A tryptophan on a helix of the target, a DUF3846 domain-containing protein from Micrococcaceae, is the landmark of this site. With a nearby valine and phenylalanine it forms a hydrophobic patch, bordered by charged residues and loops.

Target sequence: MQAAIIPADRTQPIRFEEITPDLETLQSLAGGDIQLVGLRPYSMNMYLNENGKLEALPANPRATVLCHWSEAIRADDFICGDAIILGPIDDDGEETGLRDVQVDWLRRFEAENSAPAATEQQ

Starting nanobody (VHH): EVQLVESGGGLVQPGRSLTLSCAASGFTVDDYLMGWYRQAPGKQRELVAAIDGDLTFYADSVKGRFTISRDNAKNSIYLQMNSLRPEDTALYYCAALASVGKGFTYWGQGTQVTVSS

Here is the predicted structure of the unmutated complex.
């Protein structure tokens, strides 16, 4: 199923990959035991390392912004480490992939983040 | 000692502009995810705009009207607010999020923006 990978390293782009969403794959992508955070306004779920702060993983600005816009975490909280984005859990409790609308939304999100409007004093 | 000092709020008519400023001390703004948040009465605090390195983020409600920027020489961030609307009325906060896995967040005291006829 279609997933998005949002690296904590802001120099690396958001990747879109076909994955099998088993526990081992998600743990490998997150770098440890996983936690799920719901991005309900966007019909997406985010997986991340549940111990990311304890392991001193780098902050993930893009994931943090998505969680704040979703009100999925407190405004004074933040996300650490790489994040994996999937679709919502279905009525049978199964993982779902990103649909074209969510992929398009994430591509626009990344593209708008690269806009050079008034971000520099030259 | 870490400080964030906001300024530039005020009462303005719809369609006018304001520039908010946030001067930081005790840390380097370029090392952090920096953001402007706002809170209207009876509502939750929301992220309006953020900057981290060369990345900028804008809430859909402000895209095309608001611009976040950073001046590393003054260790400050700014929010240029154009085409202000009554729904932009809120207390605006500057915030710094940690750039490392050990979490802390710093908040300013807030500066009031009121958009009214």
């Amino acid at each position: 199923m279609q997933a998005a990978i949002i690296p904590a390293d802001r120099t690396q782009p958001i990747r879109f990959e076909e994955i099998t969403p088993d526990l081992e794959t998600l743990q490998s992508l997150a770098g440890g035991d996983i936690q799920l955070v719901g991005l309900r306004p966007y019909s997406m779920n985010m997986y991340l390392n549940e111990n990311g702060k304890l392991e001193a993983l780098p902050a993930n600005p893009r994931a943090t912004v998505l969680c704040h816009w979703s009100e999925a975490i407190r405004a004074d909280d933040f996300i650490c480490g790489d994040a994996i984005i999937l679709g919502p859990i279905d009525d049978d409790g199964e993982e779902t992939g990103l649909r074209d609308v969510q992929v398009d939304w994430l591509r626009r999100f990344e593209a708008e983040n690269s806009a050079p409007a008034a971000t520099e004093q030259q | 000692e870490v400080q964030l000092v906001e300024s530039g709020g005020g009462l303005v008519q719809p369609g006018r502009s304001l520039t908010l400023s946030c001067a930081a001390s005790g840390f380097t703004v370029d090392d952090y995810l920096m953001g402007w948040y706002r809170q209207a009465p009876g509502k939750q605090r929301e992220l309006v705009a953020a900057i981290d390195g060369d990345l900028t983020f804008y809430a859909d409600s402000v895209k095309g009207r608001f611009t976040i920027s950073r001046d590393n020489a003054k260790n400050s961030i700014y929010l240029q607010m154009n085409s202000l609307r009554p729904e932009d009325t809120a207390l605006y906060y500057c915030a710094a999020l940690a750039s490392v896995g050990k979490g802390f967040t710093y908040w300013g005291q807030g500066t009031q923006v009121t958009v009214s006829s």

Numbering runs sequentially along each chain, not by an antibody scheme. All structures and effects on binding come from a computer model's assessment of the interface, not from experiment.

At the start, binder Phe57 and Leu47 lie against that tryptophan, target Trp69. Binder Asp52 and Lys63 form salt bridges with target Arg10 and Glu112, respectively. Each step alters the parent, meaning the best design so far.

## Step 1: Position 55

Histidine in place of Leu55, in CDR2, is predicted to leave binding about the same. Leucine rests against target Arg10 and Asn113. Histidine exchanges Arg10 for target Ser114 and hydrogen-bonds to the Asn113 backbone, apparently an even trade. The parent keeps leucine.

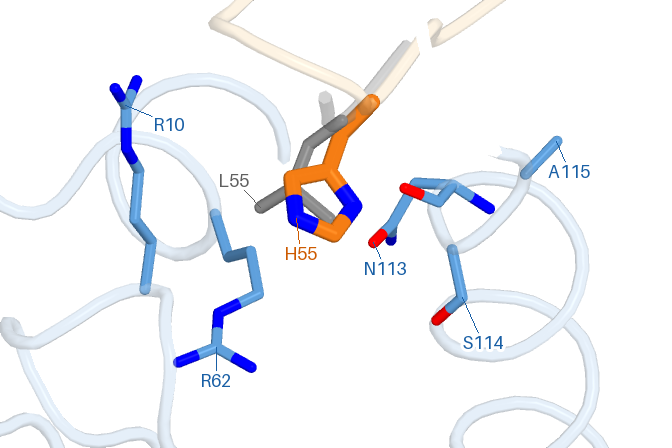
Histidine in place of Leu55 near target Arg10, Asn113 and Ser114, with the old side chain gray, the new one orange and target residues blue. The close-ups each come from a single predicted structure, whose polar contacts are dashed; the text goes by what most predictions agree on, which may be fewer bonds.

## Step 2: Position 57

With tyrosine in place of Phe57, in CDR2, predicted binding hardly moves. Phenylalanine contacts target Arg62, Val65, Trp69, Phe109 and Asn113. Tyrosine lets go of Arg62 and Trp69, so an aromatic ring against the others may suffice. Phenylalanine stays.

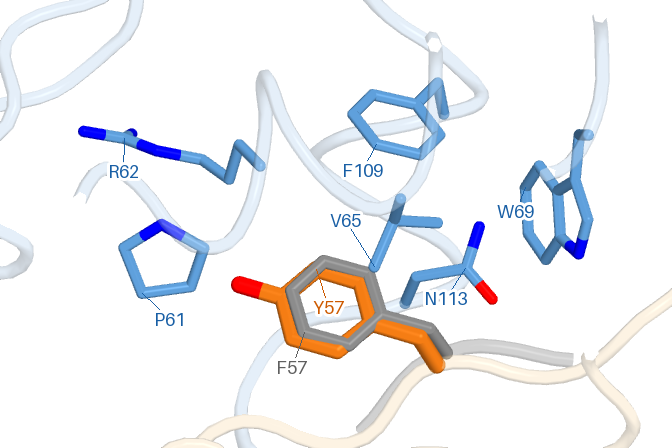
Tyrosine in place of Phe57, among target Val65, Trp69 and Phe109.

## Step 3: Positions 56 and 101

Isoleucine in place of Thr56 (CDR2) and proline in place of Gly101 (CDR3) together have little predicted effect. Threonine only grazes the target, whereas isoleucine meets target Pro116 and forms a backbone hydrogen bond with target Asn113. Proline remains peripheral, and binder Thr105 loses its hydrogen bond to target Asp76. Gains and losses may cancel, and neither change is kept.

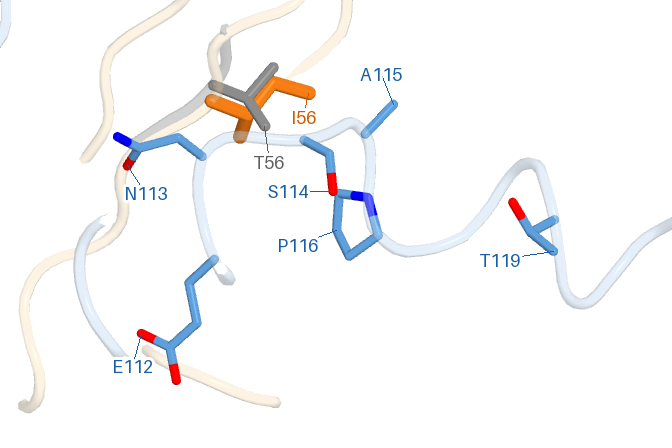
Isoleucine in place of Thr56, beside target Asn113 and Pro116.

## Step 4: Position 100

Arginine in place of Val100, in CDR3, is predicted to boost binding. Valine skims target Leu57 and Ala59, and arginine is just as loosely placed by target Pro58 and Ala59, so contacts do not explain the gain. A charged side chain may simply suit the rim of the interface better. This design becomes the parent.

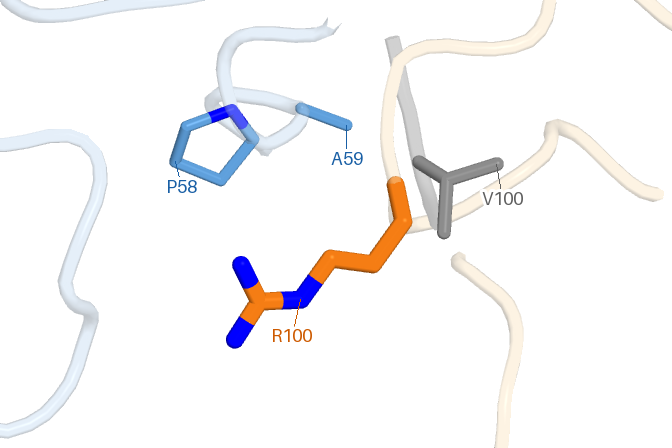
Arginine in place of Val100, near target Pro58 and Ala59.

## Step 5: Positions 100 and 103

Tryptophan in place of Arg100, with arginine in place of Gly103, is predicted to diminish binding. Both CDR3 positions had only glancing contacts, and now tryptophan lies on target Pro58 and arginine on target Lys53. Like charges meeting, or the loss of glycine's flexibility, could be costly, but neither change is tested alone. The parent stands.

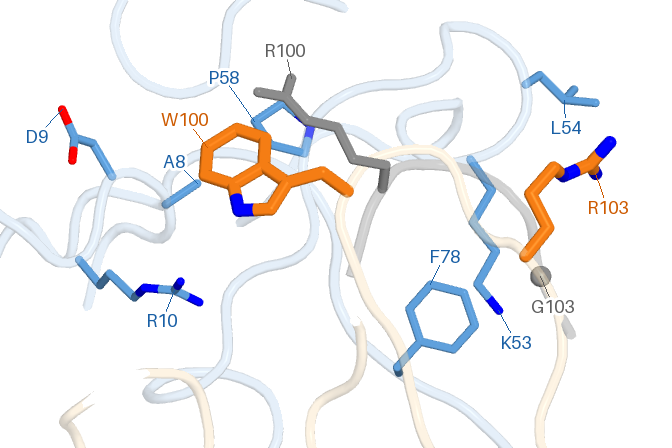
Tryptophan in place of Arg100 and arginine in place of Gly103, with target Lys53, Pro58 and Phe78.

## Step 6: Position 53

Aspartate in place of Gly53, in CDR2, makes no appreciable difference to predicted binding. Glycine scarcely reaches target Arg10, while aspartate forms a salt bridge with it. Binder Asp52 already pairs with that arginine, so a second carboxylate may add little. Glycine is retained.

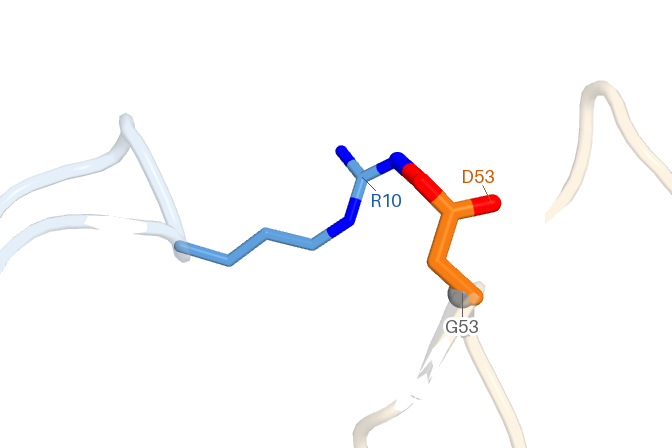
Aspartate in place of Gly53, next to target Arg10.

## Step 7: Position 99

Putting aspartate in place of Ser99, in CDR3, diminishes predicted binding. Serine brushes target Ala59, and aspartate does little more with target Pro58 and Ala59, neither of which offers its charge a partner. Elsewhere, binder Leu47 loses a backbone hydrogen bond to target Trp69. Either could contribute, and the change is dropped.

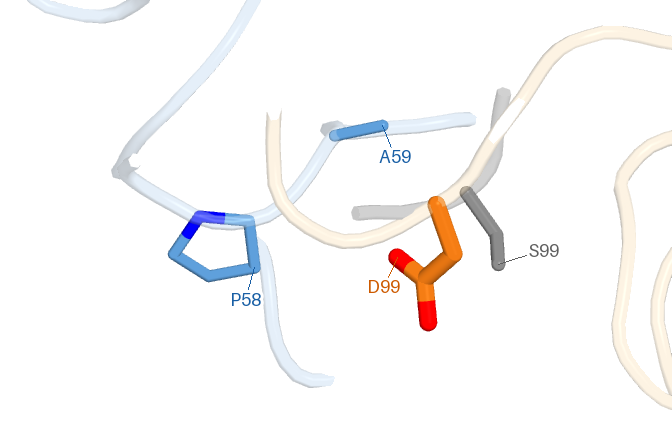
Aspartate in place of Ser99, near target Pro58 and Ala59.

## Step 8: Position 57

Leucine in place of Phe57 is predicted to diminish binding. Leucine keeps most of the ring's neighbors and adds target Pro61, but both it and binder Leu47 lose touch with target Trp69. New backbone hydrogen bonds elsewhere do not compensate. Since tyrosine also left Trp69 without a penalty, the missing aromatic ring is a likelier cause than that contact alone. The parent keeps Phe57.

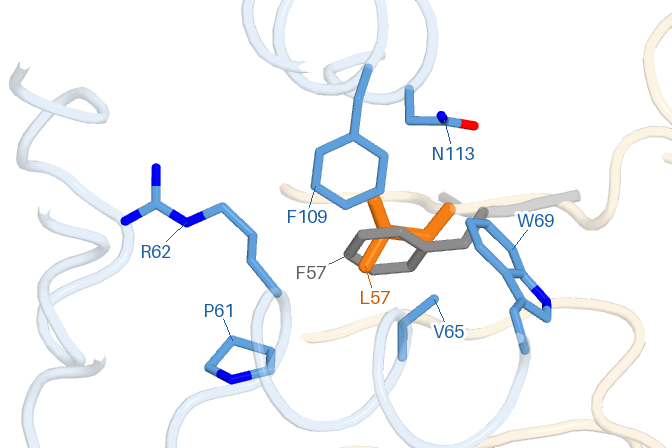
Leucine in place of Phe57, among target Pro61, Val65, Trp69 and Phe109.

## Step 9: Position 56

Isoleucine in place of Thr56, now alone, leaves predicted binding essentially level. The backbone hydrogen bond with target Asn113 appears again, where threonine made only faint contacts. Such a bond uses no side-chain atoms, and the added hydrophobic bulk seems to offer little. Threonine stays.

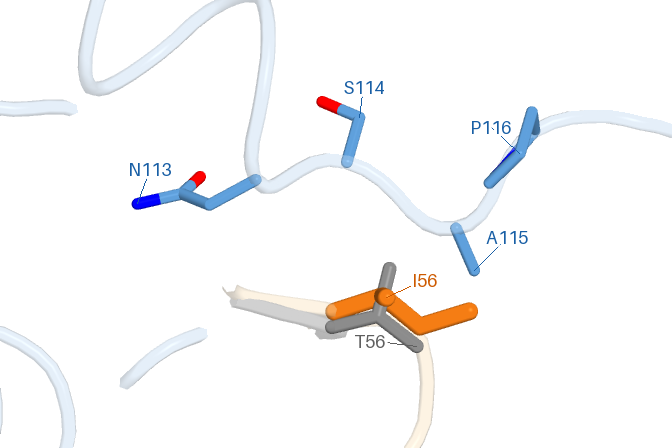
Isoleucine in place of Thr56, alongside target Asn113 through Pro116.

## Step 10: Position 33

Phenylalanine in place of Leu33, in CDR1, is predicted to be roughly neutral. Both side chains sit on target Pro61, but the ring reaches target Val65 instead of Thr64. This looks like one helix contact swapped for another, and the parent is unchanged.

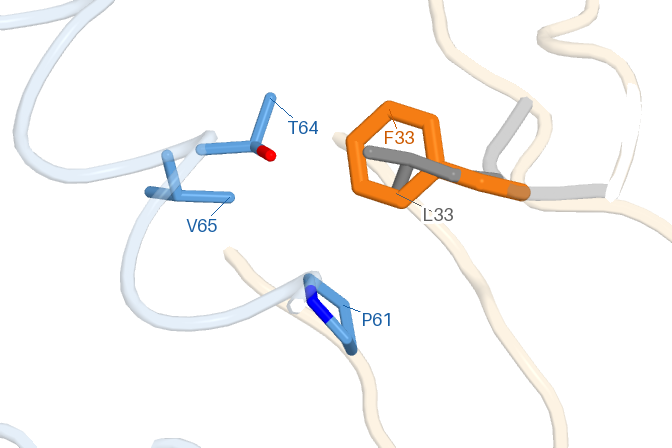
Phenylalanine in place of Leu33, with target Pro61, Thr64 and Val65.

## Step 11: Position 99

With threonine in place of Ser99, the model predicts a boost in binding. A marginal contact with target Ala59 becomes a hydrogen bond between backbones. Binder Tyr37 and Arg45 also gain contact with target Ala75, and binder Lys102 with target Leu54, although the losses include binder Thr105's hydrogen bond to target Asp76. Threonine's branched side chain may steady CDR3 in a useful shape. The change is carried forward.

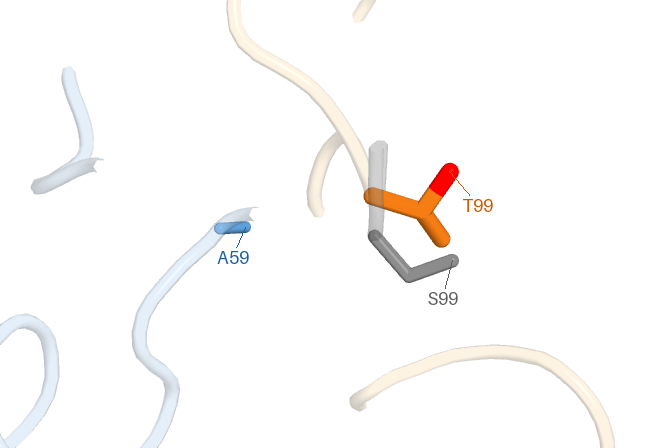
Threonine in place of Ser99, beside target Ala59.

## Step 12: Position 102

Leucine in place of Lys102, in CDR3, is expected to diminish binding. Lysine lies along target Leu54 and Ala56 and hydrogen-bonds to the Leu54 backbone. Leucine, shorter and without an amino group, gives these up for contact with target Lys53. The position seems to need reach and a polar tip, and lysine remains.

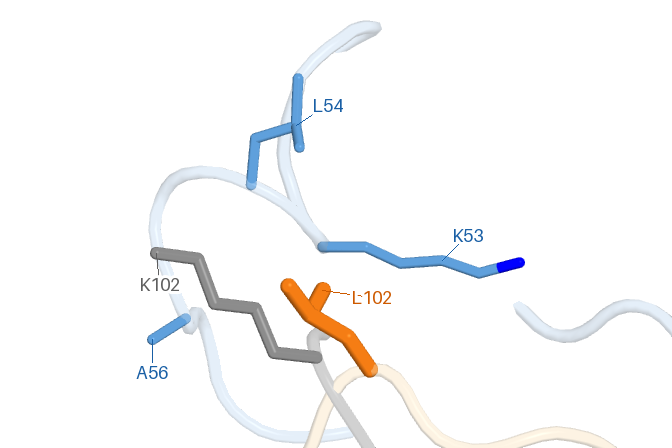
Leucine in place of Lys102, near target Lys53, Leu54 and Ala56.

## Step 13: Position 52

Glutamate in place of Asp52, in CDR2, diminishes modelled binding. It still touches target Arg10 and Pro61, but the salt bridge to Arg10 is gone. The charge is the same, so the extra methylene probably misplaces the carboxylate. The parent keeps aspartate.

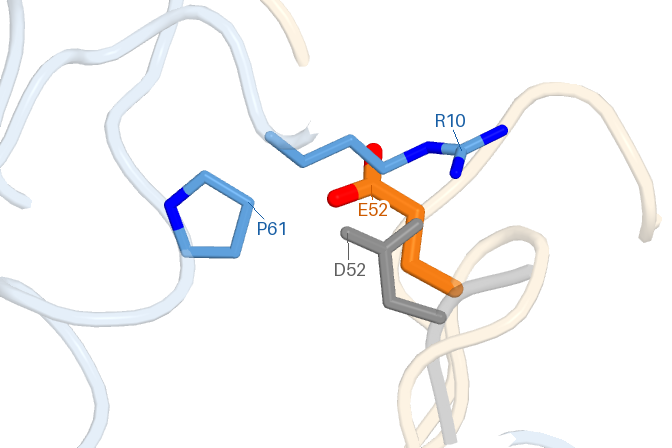
Glutamate in place of Asp52, with target Arg10 and Pro61.

## Step 14: Positions 57 and 103

Combining isoleucine in place of Phe57 with leucine in place of Gly103 is predicted to diminish binding sharply. The model cannot place this binder reliably, so its contacts cannot be read. Removing the ring from the hydrophobic patch and restricting CDR3 are both plausible causes, but they cannot be separated. Both changes are discarded.

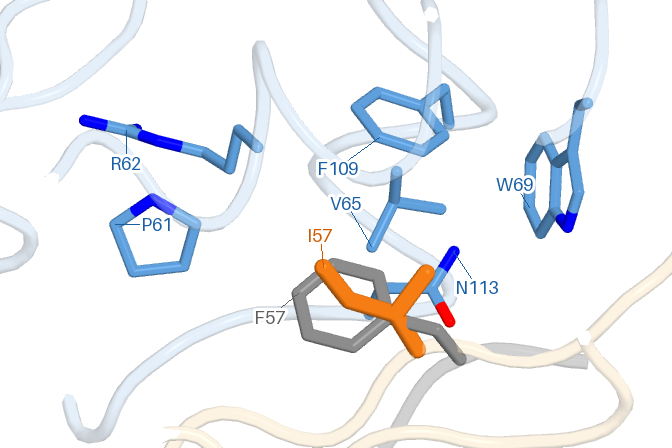
Isoleucine in place of Phe57, shown with target Val65, Trp69 and Phe109.

## Step 15: Position 105

Leucine in place of Thr105, in CDR3, greatly diminishes predicted binding. In this parent, threonine only skirts target Asp76 and Phe78. Leucine presses a nonpolar group against the charged Asp76, while binder Ala98, Gly101 and Lys102 lose interactions with target Phe78, Leu57 and Leu54, respectively. Despite some new contacts, the loop appears to be disturbed along its length. Threonine is retained.

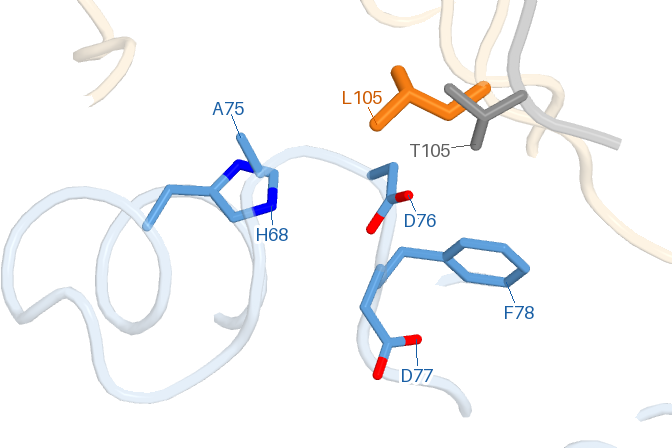
Leucine in place of Thr105, near target Asp76 and Phe78.

## Step 16: Position 55

Isoleucine in place of Leu55 is predicted to diminish binding by a wide margin. Leucine here touches target Asn113 and Ser114, and isoleucine keeps only Asn113. So small a loss hardly explains the result. Branching next to the backbone, which leucine and histidine both lack, may strain the CDR2 turn. The parent stands.

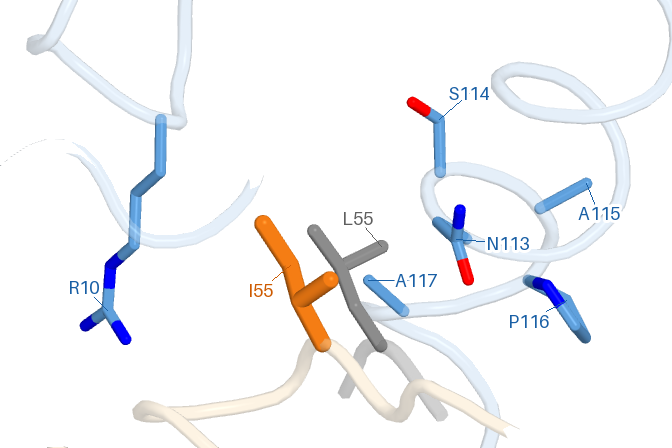
Isoleucine in place of Leu55, with target Arg10, Asn113 and Ser114.

## Step 17: Positions 33 and 59

Phenylalanine in place of Leu33, together with leucine in place of the binder's Ala59 in CDR2, is predicted to boost binding. The ring keeps target Pro61 and adds Val65, while leucine settles against target Trp69, which alanine hardly reached. Phenylalanine alone was neutral in an earlier parent, which points to leucine or the combination, though leucine is never tested alone. Both are kept.

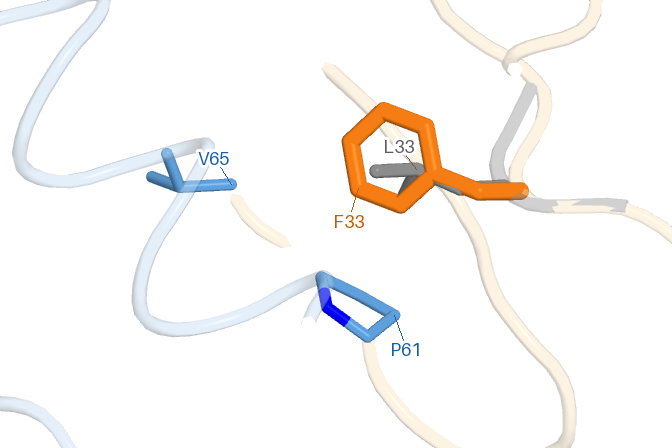
Phenylalanine in place of Leu33, beside target Pro61 and Val65.

## What this target wants

The best design comes from step 17 and carries Phe33, Leu59, Thr99 and Arg100. It is predicted to bind far better than the starting nanobody, with a confidently modelled interface.

Final sequence: EVQLVESGGGLVQPGRSLTLSCAASGFTVDDYFMGWYRQAPGKQRELVAAIDGDLTFYLDSVKGRFTISRDNAKNSIYLQMNSLRPEDTALYYCAALATRGKGFTYWGQGTQVTVSS

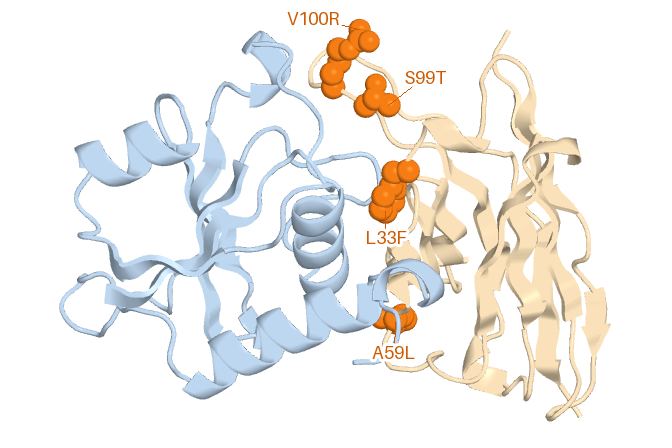
The final complex, with the target pale blue, the binder pale orange and side chains that differ from the start as orange spheres.

The predictions favor hydrophobic cover over target Pro61, Val65, Trp69 and Phe109: an aromatic ring at binder position 57, supported by Leu47 and the pairing of Phe33 with Leu59. At the border, they favor aspartate at binder position 52 for target Arg10. Binder Tyr37, Lys63 and Trp107 also contact the target, but their alternatives are untested.

Along the target's loops, the model prefers a CDR3 that hydrogen-bonds to the target backbone through Thr99, Gly101 and Lys102, with arginine at 100 and threonine at 105.

The predictions argue against isoleucine at binder position 55, an aliphatic residue at 57, glutamate at 52, aspartate at 99, and leucine at 102 or 105. Keeping Gly103 is the cautious choice, since both designs that replace it fare worse, although each carries a second change.